The target is acyl carrier protein.

Target sequence: MSDTLSRDVIDAFVTDTLVAFGIERGRITVESSFDELGVDSLDVVELSQALQKELGVPVRPKDFDENQTVGQVLEYVYRAAGLR

Starting minibinder: SPPSISVEEAAQIFRDFIERVKDDPDYQKFLAKFKELGPQSAEEFLAYLRQFRAENGLNDFLRGLFDVFKELGDPGFSLTEIANILLNVLLAQ

Here is the predicted structure of the unmutated complex.
């Protein structure tokens, strides 16, 4: 079931989405917060719905806070995807 | 899955937000430019929101507005549906 979805696929998808929002790739680290990166609540809705649509991951916009780090967001997405 | 609240309930959430910000100069600028532009679809309205943010920055009005978008995304409304609800609320102003 999760054979086609991996941590690496999720990492790349989230990173590429943030870059599409205009965030420099070098600023995206597991310790960067969404607030520091300039990710707002509209961006959060867009990221969440992209994860649902493109990867089938059942995340909700409410599950993300702007003070979370990229690492915290990724861990939540892994769990929502059923990964360890 | 379908939204857990109705379109009418979501529209009321937007109306309540607008009442809180009705005297905010950033909202008033937003509304004036909205009326001048006259977006006809959710897609045109979303483009307007992004352009307004790009021109004006993420001010307190926009931050609050986007927080309502975030709240409505959870009941199951798509971004297009949320935009359409707000668009219809604003056209009634």
């Amino acid at each position: 079931m999760s054979d086609t979805l991996s941590r690496d696929v999720i990492d790349a998808f989230v990173t590429d989405t943030l870059v599409a929002f205009g965030i420099e790739r070098g600023r995206i680290t597991v310790e960067s917060s969404f607030d520091e990166l300039g990710v707002d609540s509209l961006d959060v809705v867009e990221l969440s719905q992209a994860l649902q649509k493109e990867l089938g991951v059942p995340v909700r916009p409410k599950d993300f806070d702007e003070n979370q780090t990229v690492g915290q967001v990724l861990e939540y997405v892994y769990r929502a995807a059923g990964l360890r | 899955s379908p939204p857990s609240i109705s379109v009418e309930e979501a529209a009321q959430i937007f109306r309540d937000f607008i009442e809180r910000v009705k005297d905010d100069p950033d909202y008033q600028k937003f509304l004036a430019k909205f009326k001048e532009l006259g977006p006809q679809s959710a897609e045109e309205f979303l483009a307007y929101l992004r352009q307004f943010r790009a021109e004006n920055g993420l001010n307190d009005f926009l931050r609050g507005l986007f927080d309502v978008f975030k709240e409505l995304g959870d009941p199951g409304f798509s971004l297009t549906e949320i935009a359409n609800i707000l668009l219809n609320v604003l056209l009634a102003q």

Every structure and every change in binding here comes from prediction, not measurement.

We begin with R53K in the binder's third helix, where Arg53 forms salt bridges with the target's Asp40 and Asp43 and a hydrogen bond to its Gly38 backbone. Does this variant represent an improvement in binding? Yes, a predicted improvement, and it becomes the template, the design on which further substitutions are made. Lys53 keeps the salt bridges but gives up the hydrogen bond. Positive charge seems to be what this acidic patch needs, though the contacts do not explain why lysine does better.

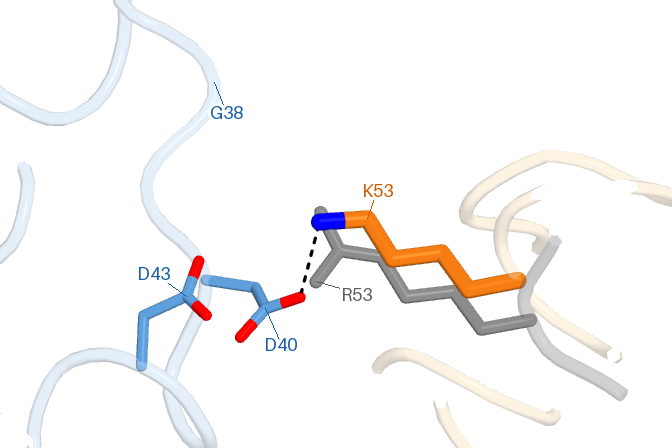
R53K beside the target's Gly38, Asp40 and Asp43, with the old side chain gray, the new one orange and target residues blue. Throughout, dashed lines are the polar contacts of just the one model drawn; the text goes by what most predictions agree on, which may be fewer bonds.

The next round pairs F66L with L79K. In the binder's fourth helix, Phe66 lies against the target's Asp40, Ser41 and Leu42; in its fifth, Leu79 touches the target's Val45 and Glu46 and makes a backbone hydrogen bond to Gln49. Can anyone tell me whether the pair improves affinity? No, predicted affinity drops sharply, and the template stays. Leu66 reaches only Ser41, Lys79 moves to Leu42, and among other shifts the binder's Arg50 loses its salt bridge to Glu46. Losing hydrophobic bulk may unsettle the interface, but this round cannot apportion the blame.

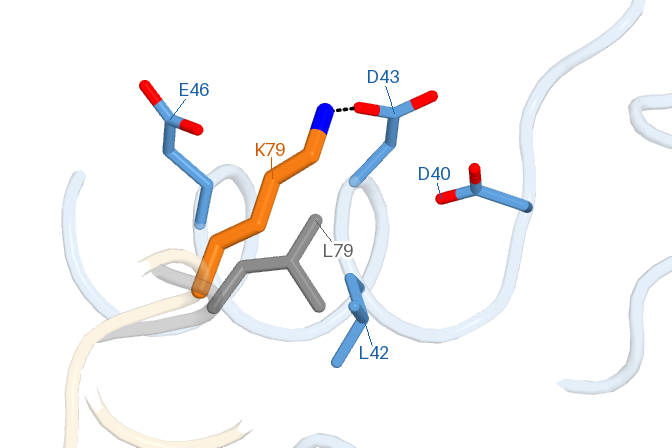
L79K, with the old binder laid onto the new pose, near the target's Asp40, Leu42, Asp43 and Glu46.

Phe77, in a binder loop, hydrogen bonds through its backbone to the target's Gln49. Is binding impaired by F77Y? No, it is predicted to be preserved. Tyr77 makes the same bond, as we might expect of a contact that does not use the side chain. With nothing gained, the template keeps phenylalanine.

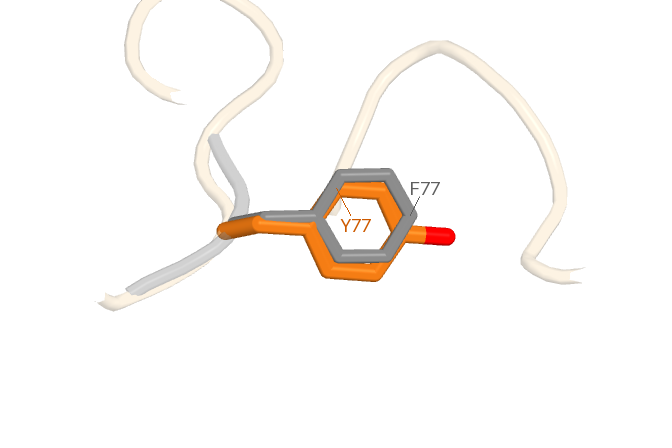
F77Y, with no target residue close enough to draw.

Return to the binder's Phe66, resting on the target's Asp40, Ser41 and Leu42. Should F66Y be considered a downgrade from the template? Yes, a large predicted downgrade, and it is discarded. Tyr66 touches the same residues, yet the binder's Arg50, Leu58 and Asp67 lose their respective contacts with the target's Glu46, Asp40 and Ser41. Perhaps this snug site cannot house an extra hydroxyl without displacing its neighbours.

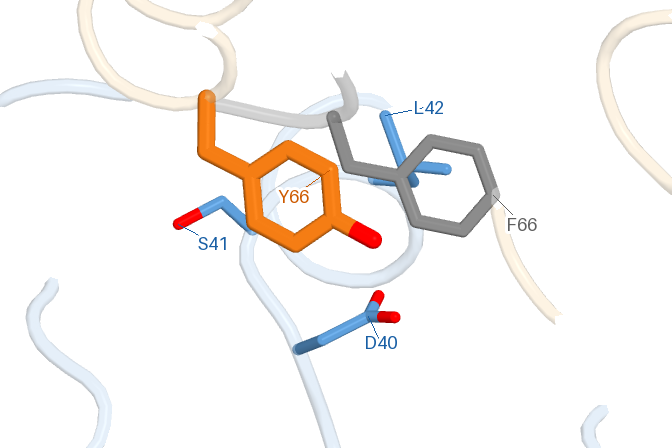
F66Y against the target's Asp40, Ser41 and Leu42.

The binder's Asn59 sits in a loop and has no lasting contact with the target. Does N59S represent an improvement? No, modelled binding is neither better nor worse, so Asn59 stays. Serine also leaves the target alone, which probably explains the indifference, although the binder's Lys53 now leans on the target's Asp40.

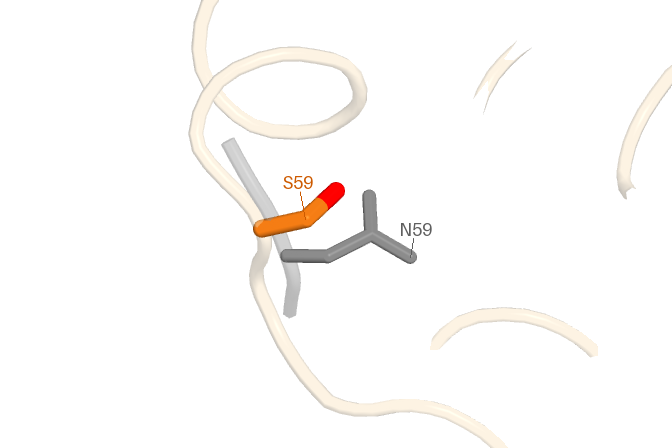
N59S, with no target residue within drawing range.

Now take D67E with S78N. Asp67, in the binder's fourth helix, hydrogen bonds to the target's Ser41 and lies near its similarly charged Glu66, while the binder's loop residue Ser78 grazes the target's Gln49. Would you say these improve affinity? No, computed affinity drops, and neither is kept. The new residues repeat the old contacts, leaving no clear cause. A longer acid might feel more repulsion from Glu66, but its effect cannot be separated from that of Asn78.

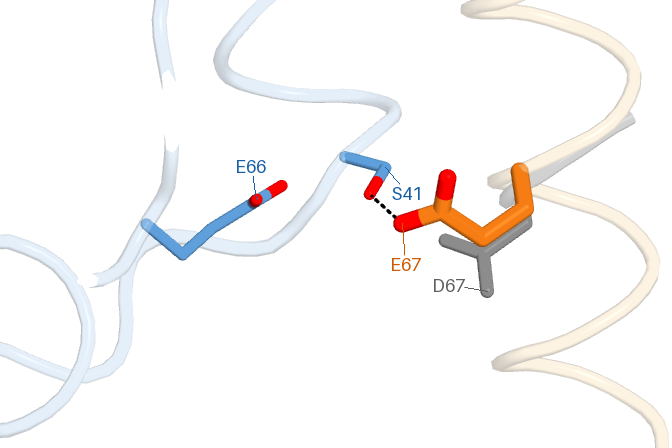
D67E with the target's Ser41 and Glu66.

Arg50, in the binder's third helix, touches the target's Leu42 and here forms salt bridges with its Asp43 and Glu46. Asp74, in the fourth, rests against the target's Lys62. Is binding impaired by R50K together with D74L? Yes, the prediction is impaired binding, so the template stands. Lys50 retains only the bridge to Glu46, and Leu74 still meets Lys62. The loss could reflect arginine's broader reach, the removal of an acid beside a lysine, or both.

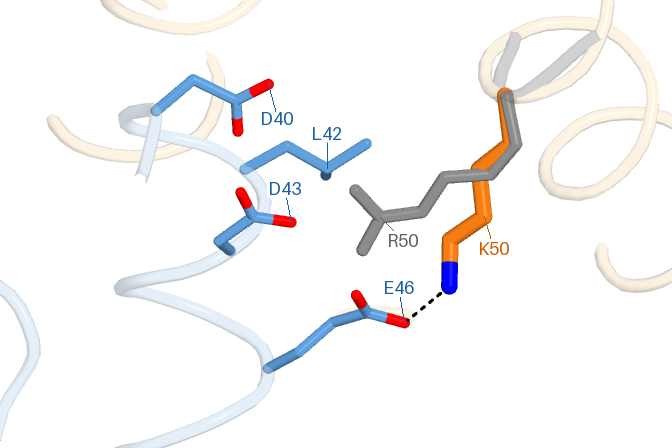
R50K among the target's Asp40, Leu42, Asp43 and Glu46.

K29E reverses a charge in the binder's second helix, where Lys29 has no persistent target contact. Should we count it as a downgrade? No, it is essentially a lateral move in predicted binding, and it is not carried forward. Glu29 finds no partner either, so charge here appears to matter little.

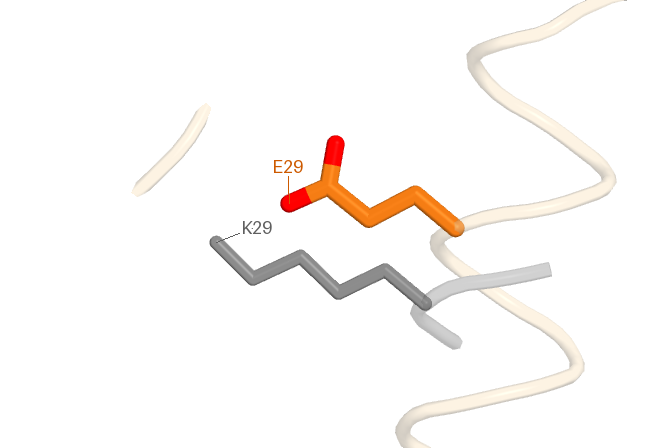
K29E, with no target residue near enough to show.

This round combines G73A and S78L. Gly73, in the binder's fourth helix, only skims the target's Gln49 and Pro61, and the binder's Ser78 brushes that same Gln49. Does the variant represent an improvement? Yes, a predicted improvement, and both substitutions enter the template. Ala73 settles against the target's Val45 and Pro61, the binder's Asp74 also gains contact with Pro61, and Leu78 remains at the fringe of Gln49. Alanine's methyl plausibly fills a small hydrophobic gap and steadies the helix, although neither substitution is tested alone.

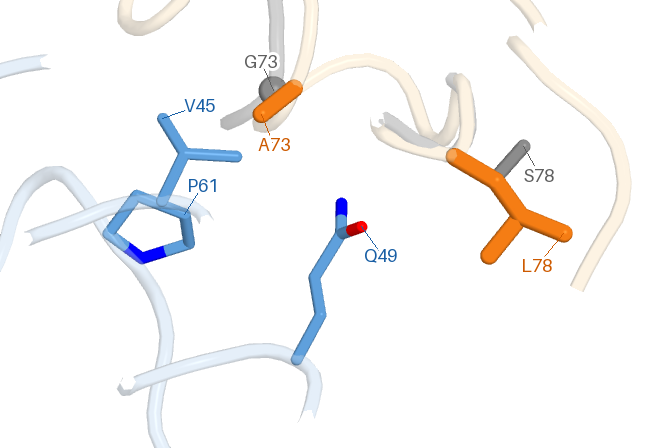
G73A and S78L with the target's Val45, Gln49 and Pro61.

In the binder's loop, Phe77 has its backbone bond to the target's Gln49, which Leu78 lightly touches. Could you tell me whether F77W with L78Y improves affinity? No, expected affinity drops, and we keep the template. Trp77 and Tyr78 meet Gln49 just as before, but the binder's Asp74 leaves the target's Pro61. The larger rings may nudge the end of the adjoining helix while adding nothing to the interface.

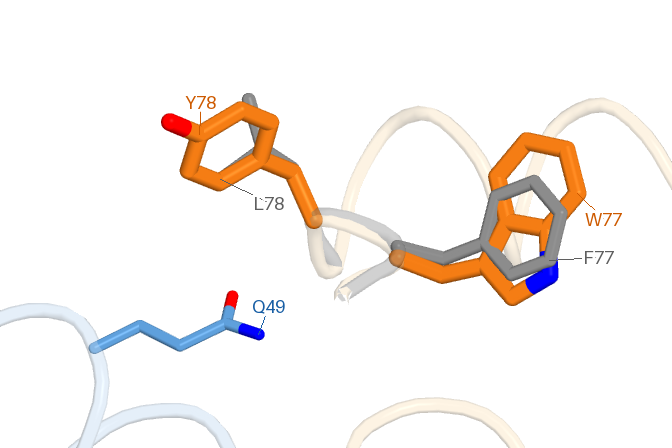
F77W and L78Y beside the target's Gln49.

Pro75, at the end of the binder's fourth helix, makes no sustained contact with the target. Is binding impaired by P75E? Not at all; it is predicted to be enhanced, and Glu75 joins the template. It has no stable partner either, and the binder's Lys53 even loses a salt bridge to the target's Asp43 and a backbone bond to Gly38, which it had regained along the way. The contacts do not explain the gain. A more regular helix or distant attraction to the target's Arg60 and Lys62 are only possibilities.

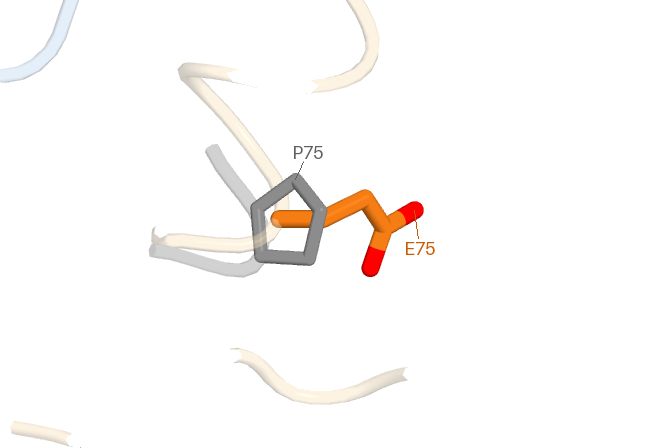
P75E, with no target residue close enough to appear.

Lys70, in the binder's fourth helix, lies along the target's Ser41, Val45 and Pro61 and hydrogen bonds to its Phe64 backbone, while the binder's Phe77 holds the target's Gln49 by a backbone bond. Should K70E with F77E be considered a downgrade? Yes, a computed downgrade, and both are dropped. Glu70 keeps the surface contacts but trades the Phe64 bond for one to Ser41, and Glu77 still bonds to Gln49. Glutamate cannot donate a hydrogen bond to a backbone carbonyl as lysine can, which may be the cost, though losing the ring at 77 could contribute.

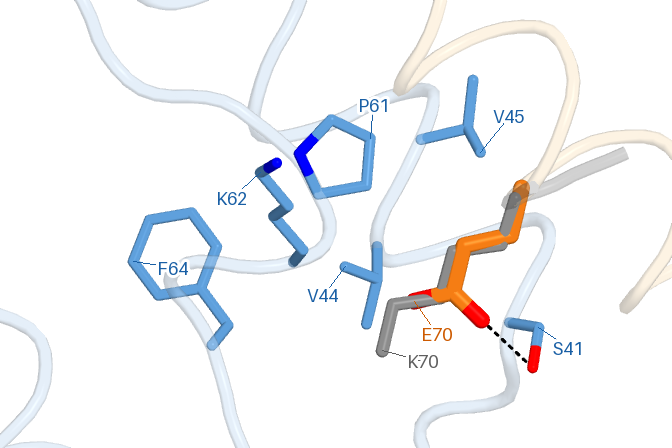
K70E amid the target's Ser41, Val44, Val45, Pro61, Lys62 and Phe64.

Now L79K comes alone. The binder's Leu79 sits against the target's Val45, with a backbone bond to its Gln49. Who can tell me whether affinity improves? No, modelled affinity drops, and leucine stays. Lys79 keeps the backbone bond but leaves Val45 for a salt bridge with the target's Glu46. Apparently that ion pair does not repay the loss of hydrophobic cover over valine.

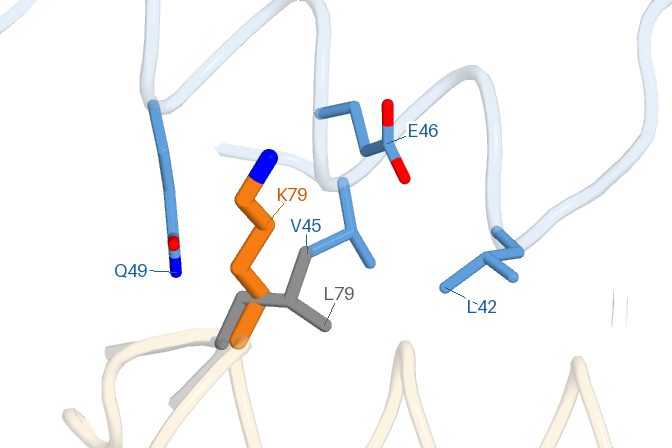
L79K with the target's Leu42, Val45, Glu46 and Gln49.

The binder's loop residue Leu58 rests on the target's Asp40. Is binding impaired by L58R? No, it is preserved in the prediction, and the template is unchanged. Arg58 merely brushes the target's Asp35 and Gly38, while the binder's Lys53 recovers its bridge to the target's Asp43. Small losses and gains may cancel.

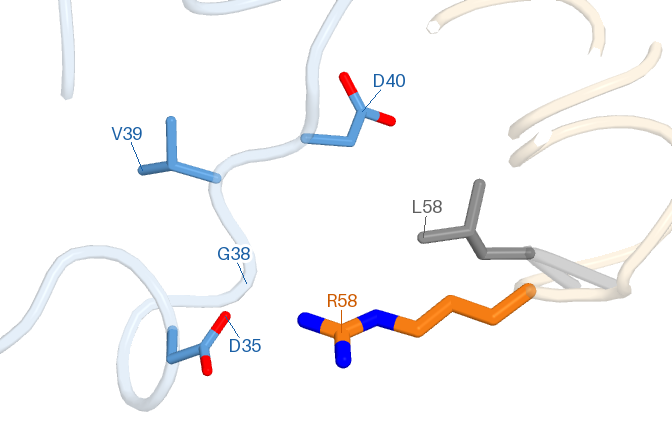
L58R near the target's Asp35, Gly38, Val39 and Asp40.

The binder's Leu78 has only glancing contact with the target's Gln49. Would we call L78I a downgrade? No, the prediction is essentially a lateral move, and leucine remains. Ile78 touches Gln49 just as faintly, suggesting that this peripheral site hardly distinguishes the two shapes.

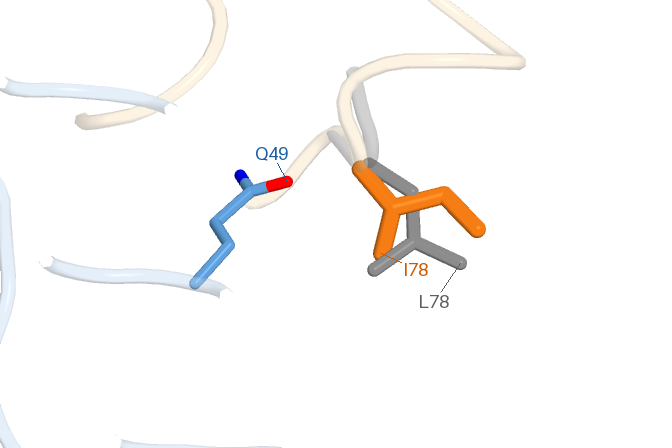
L78I next to the target's Gln49.

In the current template, Arg50 forms a salt bridge with the target's Glu46, and Asp74 nestles against the target's Pro61 and Lys62, hydrogen bonding to the latter's backbone. Does R50Y with D74M represent an improvement? No, a large predicted regression, and neither is adopted. Tyr50 touches the target's Leu42 and offers Glu46 only a hydrogen bond, while Met74 keeps just the touch on Lys62. The binder's Lys53 regains the target's Asp43, but that seems too little to offset removing complementary charges at both sites.

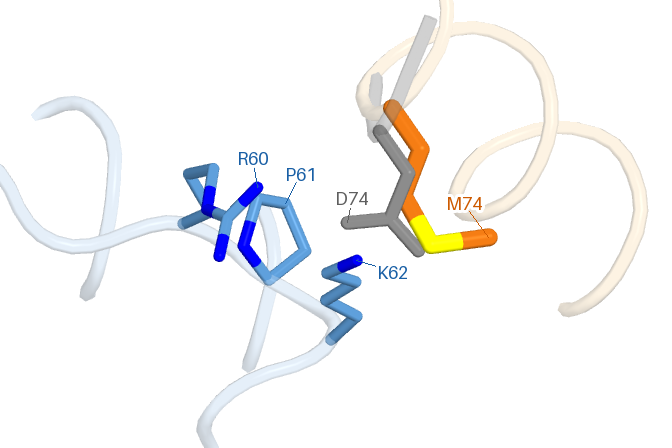
D74M with the target's Arg60, Pro61 and Lys62.

F77Y returns, now in a template carrying Ala73, Glu75 and Leu78, where Phe77 still bonds through its backbone to the target's Gln49. Can you tell me whether it improves affinity here? No, predicted affinity is steady, and Phe77 is retained. Tyr77 again makes the same bond, and its hydroxyl seems to find nothing to do.

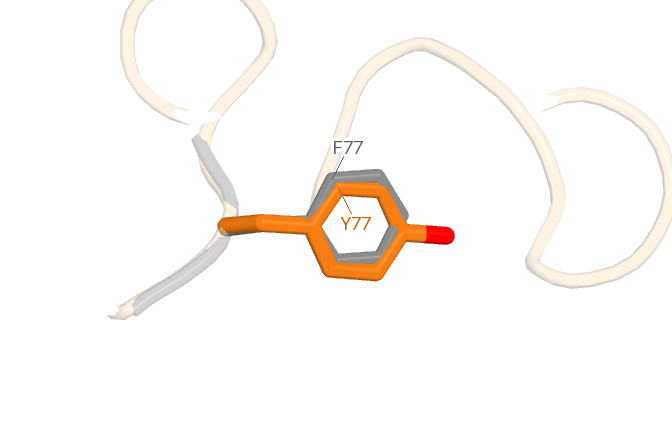
F77Y, again with no target residue near enough to draw.

The best design carries R53K, G73A, P75E and S78L. It is predicted to bind far better than the starting design, with a confidently modelled interface.

Final sequence: SPPSISVEEAAQIFRDFIERVKDDPDYQKFLAKFKELGPQSAEEFLAYLRQFKAENGLNDFLRGLFDVFKELADEGFLLTEIANILLNVLLAQ

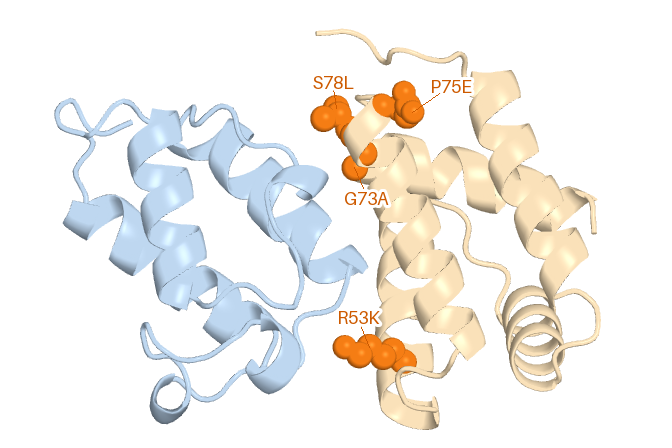
The whole final complex, with the target pale blue, the binder pale orange and side chains that differ from the start as orange spheres.

So what does this target want from a binder? The predictions favor a closely fitted hydrophobic centre: binder Phe66 over the target's Asp40, Ser41 and Leu42, binder Phe69 on that same Leu42, a small alanine at binder position 73 against the target's Val45 and Pro61, and binder Leu79 covering Val45.

Around that centre they favor matched charges and hydrogen bonds. The binder's Arg50 and Lys53 face the target's Glu46 and Asp40, and the binder's Asp67, Lys70 and Asp74 bond respectively to the target's Ser41, Phe64 backbone and Lys62 backbone. The backbone at binder positions 77 and 79 holds the target's Gln49. Glutamate is favored over proline at binder position 75 despite making no lasting contact, while positions 29, 58 and 59 tolerate the substitutions tried, as do 77 with tyrosine and 78 with isoleucine.

And what should the binder avoid? The predictions argue most directly against tyrosine at 66 and lysine at 79. With less certainty, because these substitutions come in pairs, they also disfavor shrinking Phe66, lengthening Asp67, reversing the charge at 70, replacing Arg50 and Asp74, and crowding larger rings into 77 and 78.